# Reading nanobody substitutions against a RelE/ParE family toxin

The target is a type II toxin-antitoxin system RelE/ParE family toxin from Nocardiopsis.

Target sequence: MYKVDFDDVAKEQLRELPEHLRPPLAALMDLLELQPWSGAPYNRARPDANIRVHSLGEESQCSVIYLIVDHLELVEILRIIWVD

Starting nanobody, numbered sequentially along the chain: EVQLVESGGGLVQPGGSLRLSCAASGVTSEIVAMGWFRQAPGKGREFVATHLSYNGSSRTNYADSVKGRFTISRDNAGNSVYLQMNSLRAEDTAVYYCLFVTLVRSPFNTLYPYWGQGTQVTVSS

Predicted structure:
């Protein structure tokens, strides 16, 4: 089972995350611990790359960009970006 | 239209038990997580329990305050979630809300949250 960690930038973004996005983010963290490769490729030209993305909410209101480090069984959340 | 209906709340004495149910209708996308949150008067909405299921794997998580007393479960058809609450305490008094999270893979692998209307649980002598 993978561990989910946050990059320093993502930690700051998490502190400011709107409350309505916190429950789906928590569900995403659980999903990534079980199935890190469930996200879409960040770069569609490289569908097998280890940088992935999930969106949260309507119309991709929030994007969560993360890196999979398979040999450490680690997911690192790189960015949490949302549009108000 | 997705609708979630909670039931099973009520008044119970300390040490008692309740079982909450939440049924979803109108869901057309894969449900990857189901859970319960609660809100006491004058406080924010607090996490209670989740059950995540995806691609044959599953995981449950509980708030520390309810571990060993509450059990989340879901039916195999996947549209209902339950919370068995045992050894209830006065501090468990709150409105309990169910949460479903769906995944829509195209085009952005998007997680959508849906909330129920809430059911009151009151633990009092």
């Amino acid at each position: 089972m993978y561990k989910v960690d946050f990059d320093d930038v993502a930690k700051e973004q998490l502190r400011e995350l709107p409350e309505h996005l916190r429950p789906p983010l928590a569900a995403l963290m659980d999903l990534l611990e079980l199935q890190p490769w469930s996200g879409a490729p960040y770069n569609r030209a490289r569908p097998d790359a280890n940088i992935r993305v999930h969106s949260l909410g309507e119309e991709s209101q929030c994007s969560v960009i993360y890196l999979i480090v398979d040999h450490l069984e680690l997911v690192e959340i790189l960015r949490i970006i949302w549009v108000d | 239209e997705v609708q979630l209906v909670e039931s099973g709340g009520g008044l119970v004495q300390p040490g008692g038990s309740l079982r909450l149910s939440c049924a979803a209708s109108g869901v057309t996308s894969e449900i990857v997580a189901m859970g319960w949150f609660r809100q006491a008067p004058g406080k924010g909405r607090e996490f209670v329990a989740t059950h995540l299921s995806y691609n044959g794997s599953s995981r449950t998580n509980y708030a520390d305050s309810v571990k060993g007393r509450f059990t989340i479960s879901r039916d195999n058809a996947g549209n209902s979630v339950y919370l068995q609450m045992n050894s209830l305490r006065a501090e468990d008094t709150a409105v309990y809300y169910c949460l479903f999270v769906t995944l829509v893979r195209s085009p952005f692998n998007t997680l959508y949250p849906y909330w129920g209307q809430g059911t009151q649980v009151t633990v009092s002598s």

All structures and binding outcomes here come from computation, not measurement.

## L103S

In the model, does L103S tighten or loosen the complex? It loosens it greatly. The binder's L103, in CDR3, only grazes target H54, yet with serine the model cannot place the binder reliably. So small a contact does not explain the loss; perhaps leucine supports the loop's shape. The starting design remains the current lead.

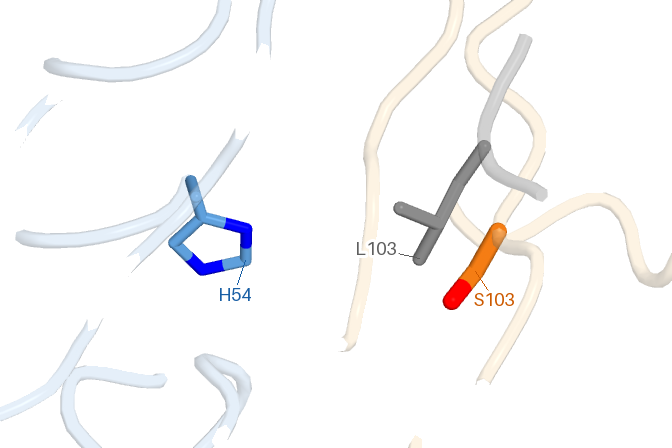
L103S beside target H54, with the old side chain gray, the new one orange and target residues blue. Each close-up shows one of several predicted models, with close polar atoms joined by dashes; the text counts only contacts that most of the models share.

## A33F

Is A33F predicted to improve on the current lead? Yes, by a wide margin. In CDR1, alanine hardly reaches A27 on a target helix, whereas phenylalanine rests against it. The ring probably fills space left open over that small, nonpolar residue. Although binder T110 loses contact with target L56, A33F is carried forward.

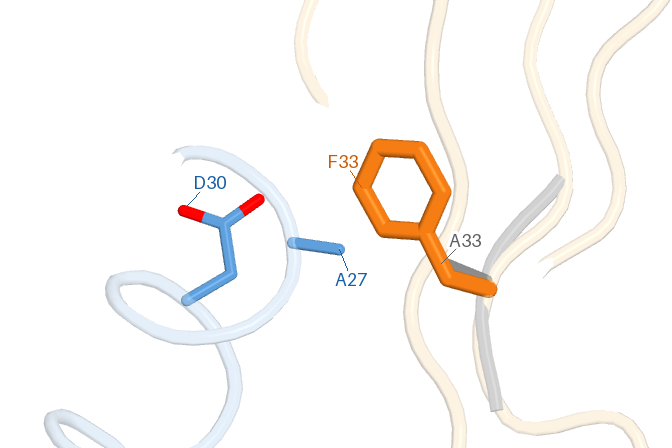
A33F with target A27 and D30.

## T110D

Does T110D leave the predicted affinity intact? No, it drops sharply. Threonine in CDR3 lies against S55 on a target strand. Aspartate keeps that contact and adds a hydrogen bond, while binder N109 loses touch with target G39. The new bond may not repay the cost of bringing a negative charge near the target's E58 and E59.

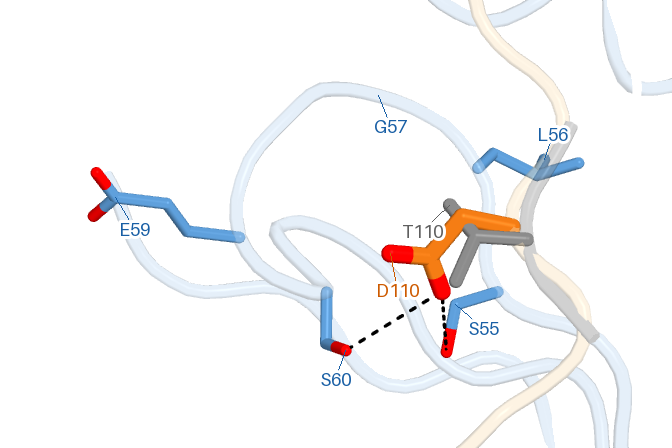
T110D with target S55, L56, G57, E59 and S60.

## R59F

Does R59F make the modelled complex tighter or looser? Much looser. This CDR2 arginine forms salt bridges with target D30 and E33. Phenylalanine instead touches target M1, D30 and L34, and binder N61 loses its hydrogen bond to D30. Despite some added packing nearby, a neutral ring seems a poor substitute for a positive charge facing this acidic patch.

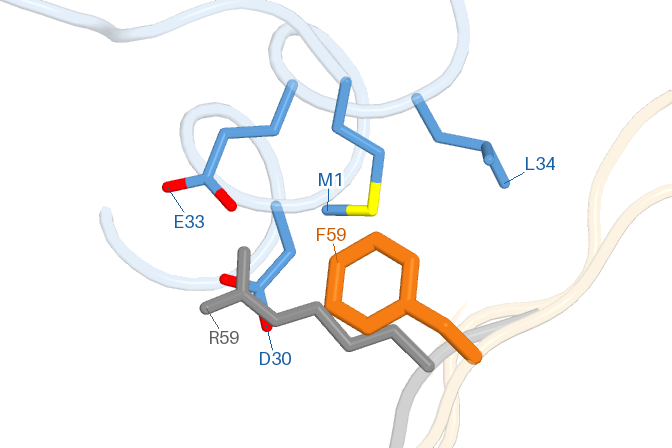
R59F with target M1, D30, E33 and L34.

## F108A

Is F108A expected to be an improvement? No, the two are roughly equal. This CDR3 position hydrogen-bonds to target S55 backbone to backbone, which alanine does too, so the ring appears dispensable. Elsewhere, binder T110 regains target L56 and binder N109 loses target G39. The current lead keeps F108.

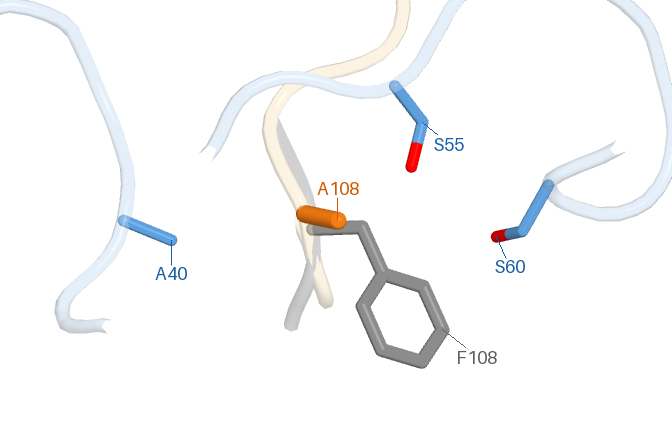
F108A with target A40, S55 and S60.

## F33L

Does computed affinity survive F33L? No, it falls steeply. Leucine still meets target A27, and the binder even gains contacts from F108 to target V53 and from T110 to target L56. The contacts alone do not explain the fall, though a branched side chain may cover the helix less well than a flat ring.

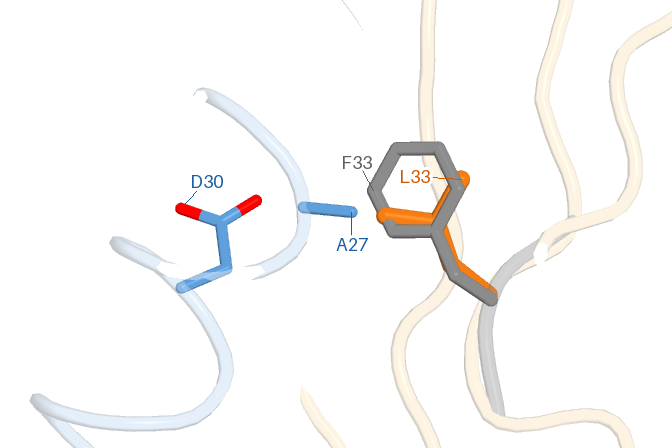
F33L with target A27 and D30.

## Y54L

Is Y54L predicted to tighten or loosen the complex? It loosens it considerably. The CDR2 tyrosine spans target L31, Q35 and S38. Leucine retains L31 and Q35, adding a backbone hydrogen bond to the latter, but no longer reaches S38. Binder L52 gains target L34, while binder V101 loses target A27. Tyrosine's length and polar tip plausibly suit this partly polar surface better.

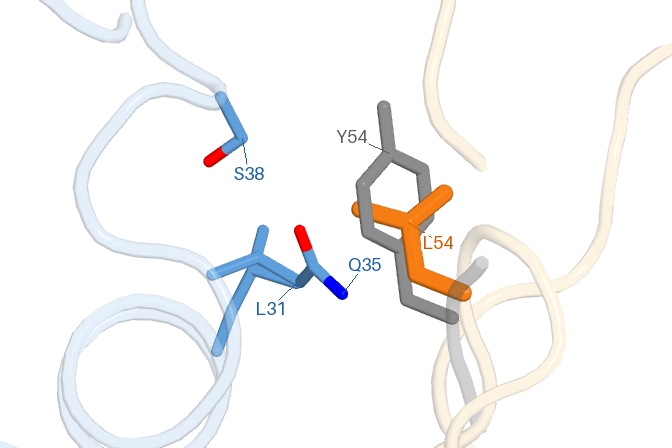
Y54L with target L31, Q35 and S38.

## T110N

Does the model rate T110N above the current lead? Yes, it is an improvement. Threonine simply lies against target S55. Asparagine hydrogen-bonds to it, touches target L56, and also bonds to the backbone of target L56 and G57. Unlike aspartate, its amide is neutral and can donate hydrogen bonds, which likely suits this site.

Elsewhere, binder R59 settles against target E33 and binder F108 against target V53, while binder N109 loses target G39. T110N joins A33F in the current lead.

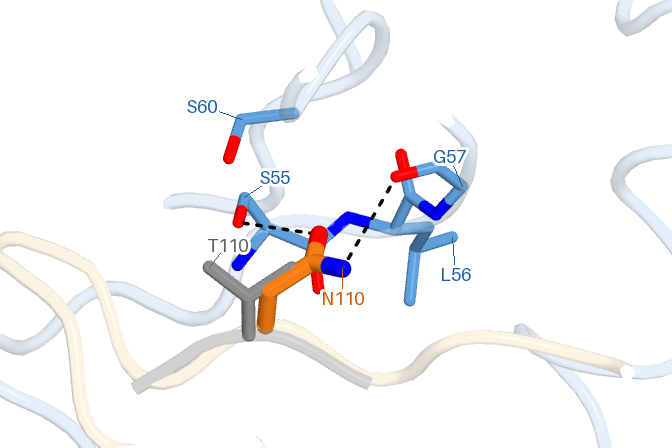
T110N with target S55, L56, G57 and S60.

## F33V

Is predicted affinity preserved with F33V? No, it drops. In the current lead, the binder's F33 covers both A26 and A27 of the target. Valine reaches only A27, and binder R59 packs less closely against target E33. The smaller side chain probably leaves part of the helix uncovered.

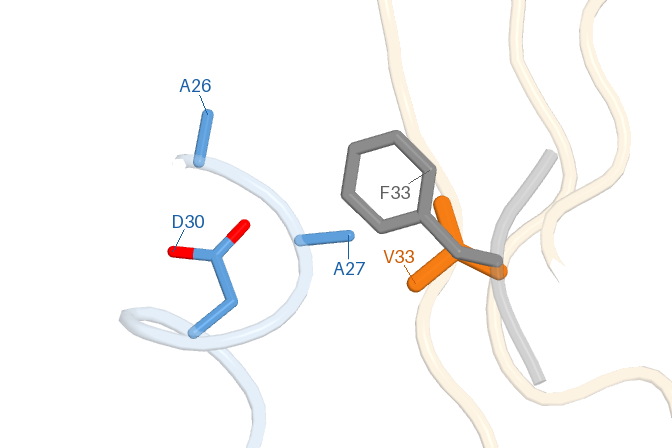
F33V with target A26, A27 and D30.

## F33L alongside N110

With N110 in place, does F33L tighten or loosen the computed complex? It again loosens it greatly. Leucine keeps target A27 but misses A26. Binder N109 gains packing with target H54, while binder R59 and F108 lose theirs with target E33 and V53. Leucine costs more than the smaller valine, so size alone cannot be the explanation; shape may matter too.

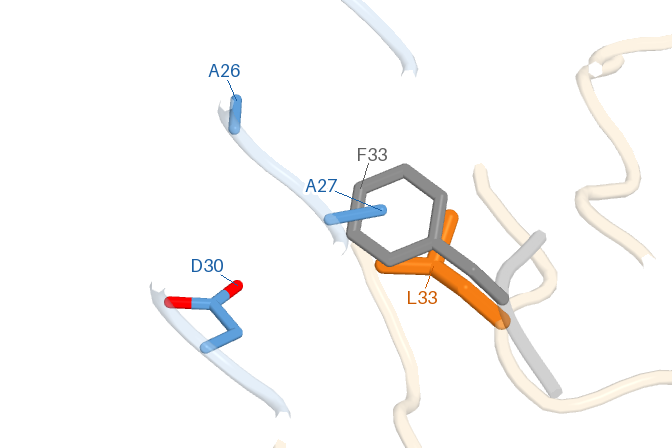
F33L with target A26, A27 and D30.

## L111G

Is L111G a predicted step forward? No, a large step backward. This CDR3 leucine nestles against target L28 and L56, while its backbone hydrogen-bonds to that of target S55 and G57. With glycine, the model finds no dependable binding arrangement. Removing the side chain probably both empties a hydrophobic site and makes the paired backbone too flexible.

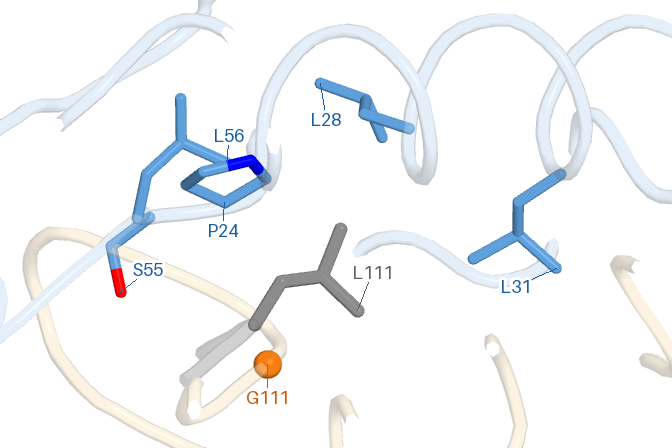
L111G, with the variant laid onto the earlier design's pose, beside target P24, L28, L31, S55 and L56.

## F33N

Does F33N leave modelled affinity intact? No, it declines sharply. Asparagine touches target A27 but gives up A26, and a new contact between binder L52 and target L34 does not compensate. Alanine side chains offer an amide no hydrogen-bonding partner, which may add to the cost of losing the ring.

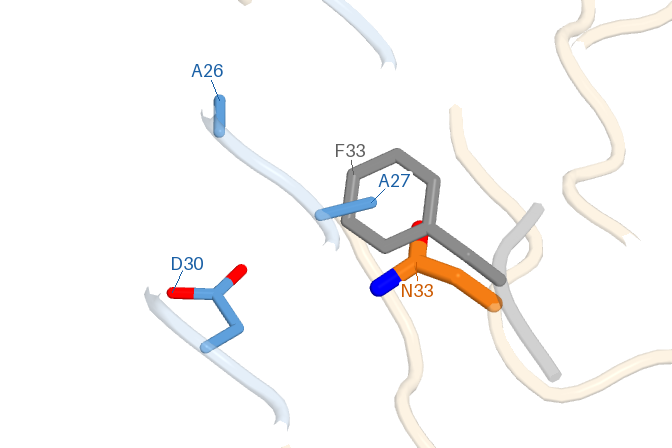
F33N with target A26, A27 and D30.

## S57F

In the model, does S57F tighten or loosen the complex? Neither; it is about the same. The CDR2 serine touches target L34 and hydrogen-bonds to target Q35. Phenylalanine lies against both without that bond, and binder R59 loses some packing with target E33. The added surface may roughly offset the losses. The current lead keeps serine.

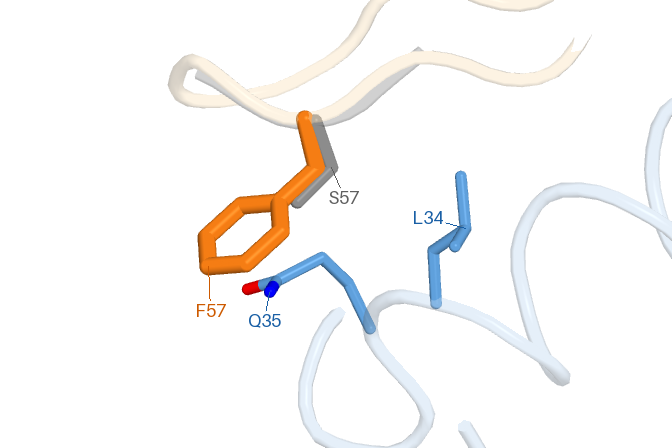
S57F with target L34 and Q35.

## N55D

Is N55D predicted to do better than the current lead? No, it does far worse. Both asparagine and aspartate at this CDR2 position merely brush target Q35, so the local contacts do not explain it. Over in CDR3, binder N110 loses its packing with target S55 and its bond to the backbone of target L56. The added negative charge could be unwelcome near an acidic target surface.

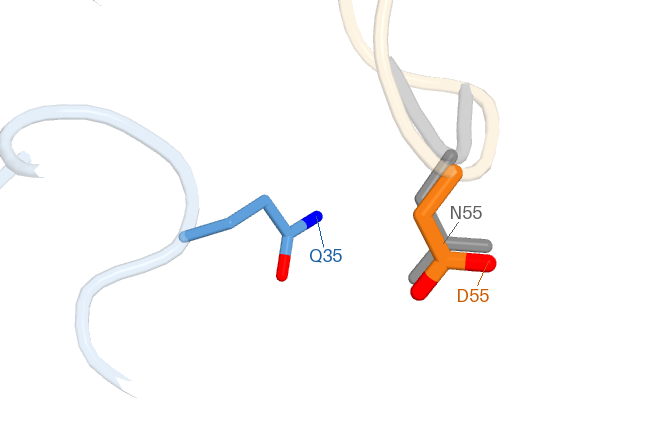
N55D with target Q35.

## N110I

Does predicted affinity hold up under N110I? No, it drops steeply. Isoleucine touches target S55 and E59, but its side chain cannot make asparagine's hydrogen bonds to target S55, L56 and G57. Taken with threonine and aspartate, this suggests that the site prefers an uncharged polar group able to reach the target's backbone.

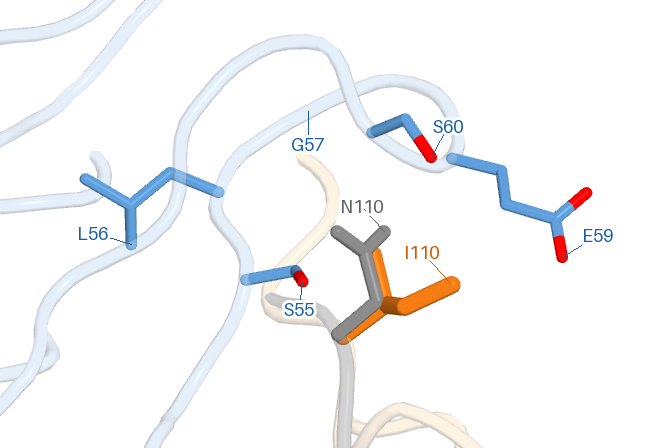
N110I with target S55, L56, G57, E59 and S60.

## N109H

Does N109H tighten or loosen the modelled complex? Neither, to any real extent. In CDR3, histidine trades asparagine's hydrogen bond to the backbone of target S38 for contact with target G39 and A40. The bond from the binder's backbone to target H54 survives, while binder R59 and N110 shed some contacts. Gains and losses seem to balance, and N109 stays.

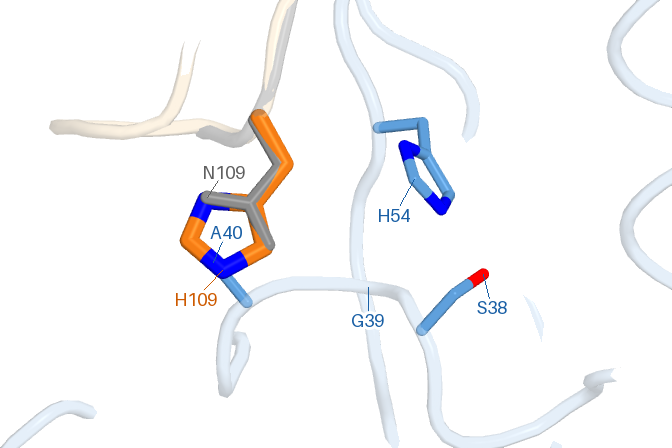
N109H with target S38, G39, A40 and H54.

## F108Y

Is F108Y a computed improvement? No, it comes out about level. Like phenylalanine, tyrosine rests against target V53 and keeps the backbone bond to target S55, although binder R59 loses some packing with target E33. As with alanine, the backbone seems to matter more than the side chain here. The substitution is not kept.

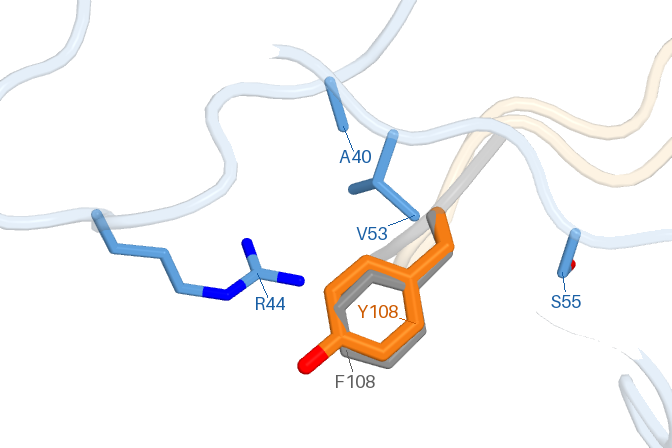
F108Y with target A40, R44, V53 and S55.

## What the predictions favor

The best design overall carries A33F/T110N. It is predicted to bind far better than the start, with a confidently modelled interface.

Its sequence: EVQLVESGGGLVQPGGSLRLSCAASGVTSEIVFMGWFRQAPGKGREFVATHLSYNGSSRTNYADSVKGRFTISRDNAGNSVYLQMNSLRAEDTAVYYCLFVTLVRSPFNNLYPYWGQGTQVTVSS

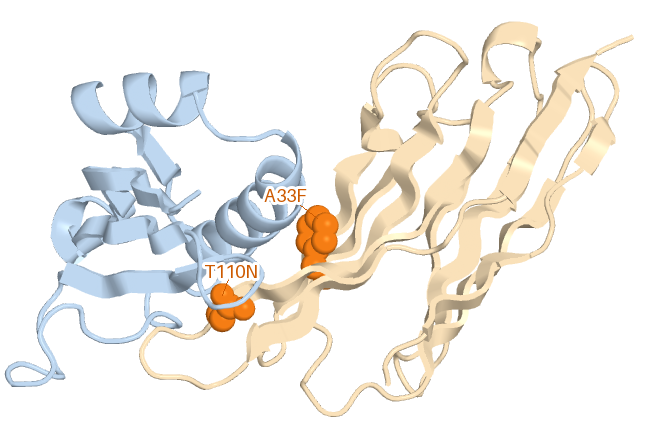
The whole final complex, with the target pale blue, the binder pale orange and the side chains that differ from the start as orange spheres.

Along the target's helical face, the predictions favor phenylalanine at binder position 33, covering target A26 and A27. They also favor positively charged binder R59 opposite target D30 and E33, and the long aromatic binder Y54 across target L31, Q35 and S38.

Along the target's strand, they favor a CDR3 that pairs backbone to backbone with target S55 and G57. Binder L111 supplies a hydrophobic anchor against target L28 and L56, and binder N110 a neutral amide for hydrogen bonding. Binder L103 is also worth keeping, despite its slight contact.

Binder positions 57, 108 and 109 tolerate the substitutions tried, without predicted gain. The binder changes to avoid, according to the model, are a smaller side chain at 33, leucine at 54, aspartate at 55 or 110, phenylalanine at 59, isoleucine at 110, and loss of the leucine at 103 or 111.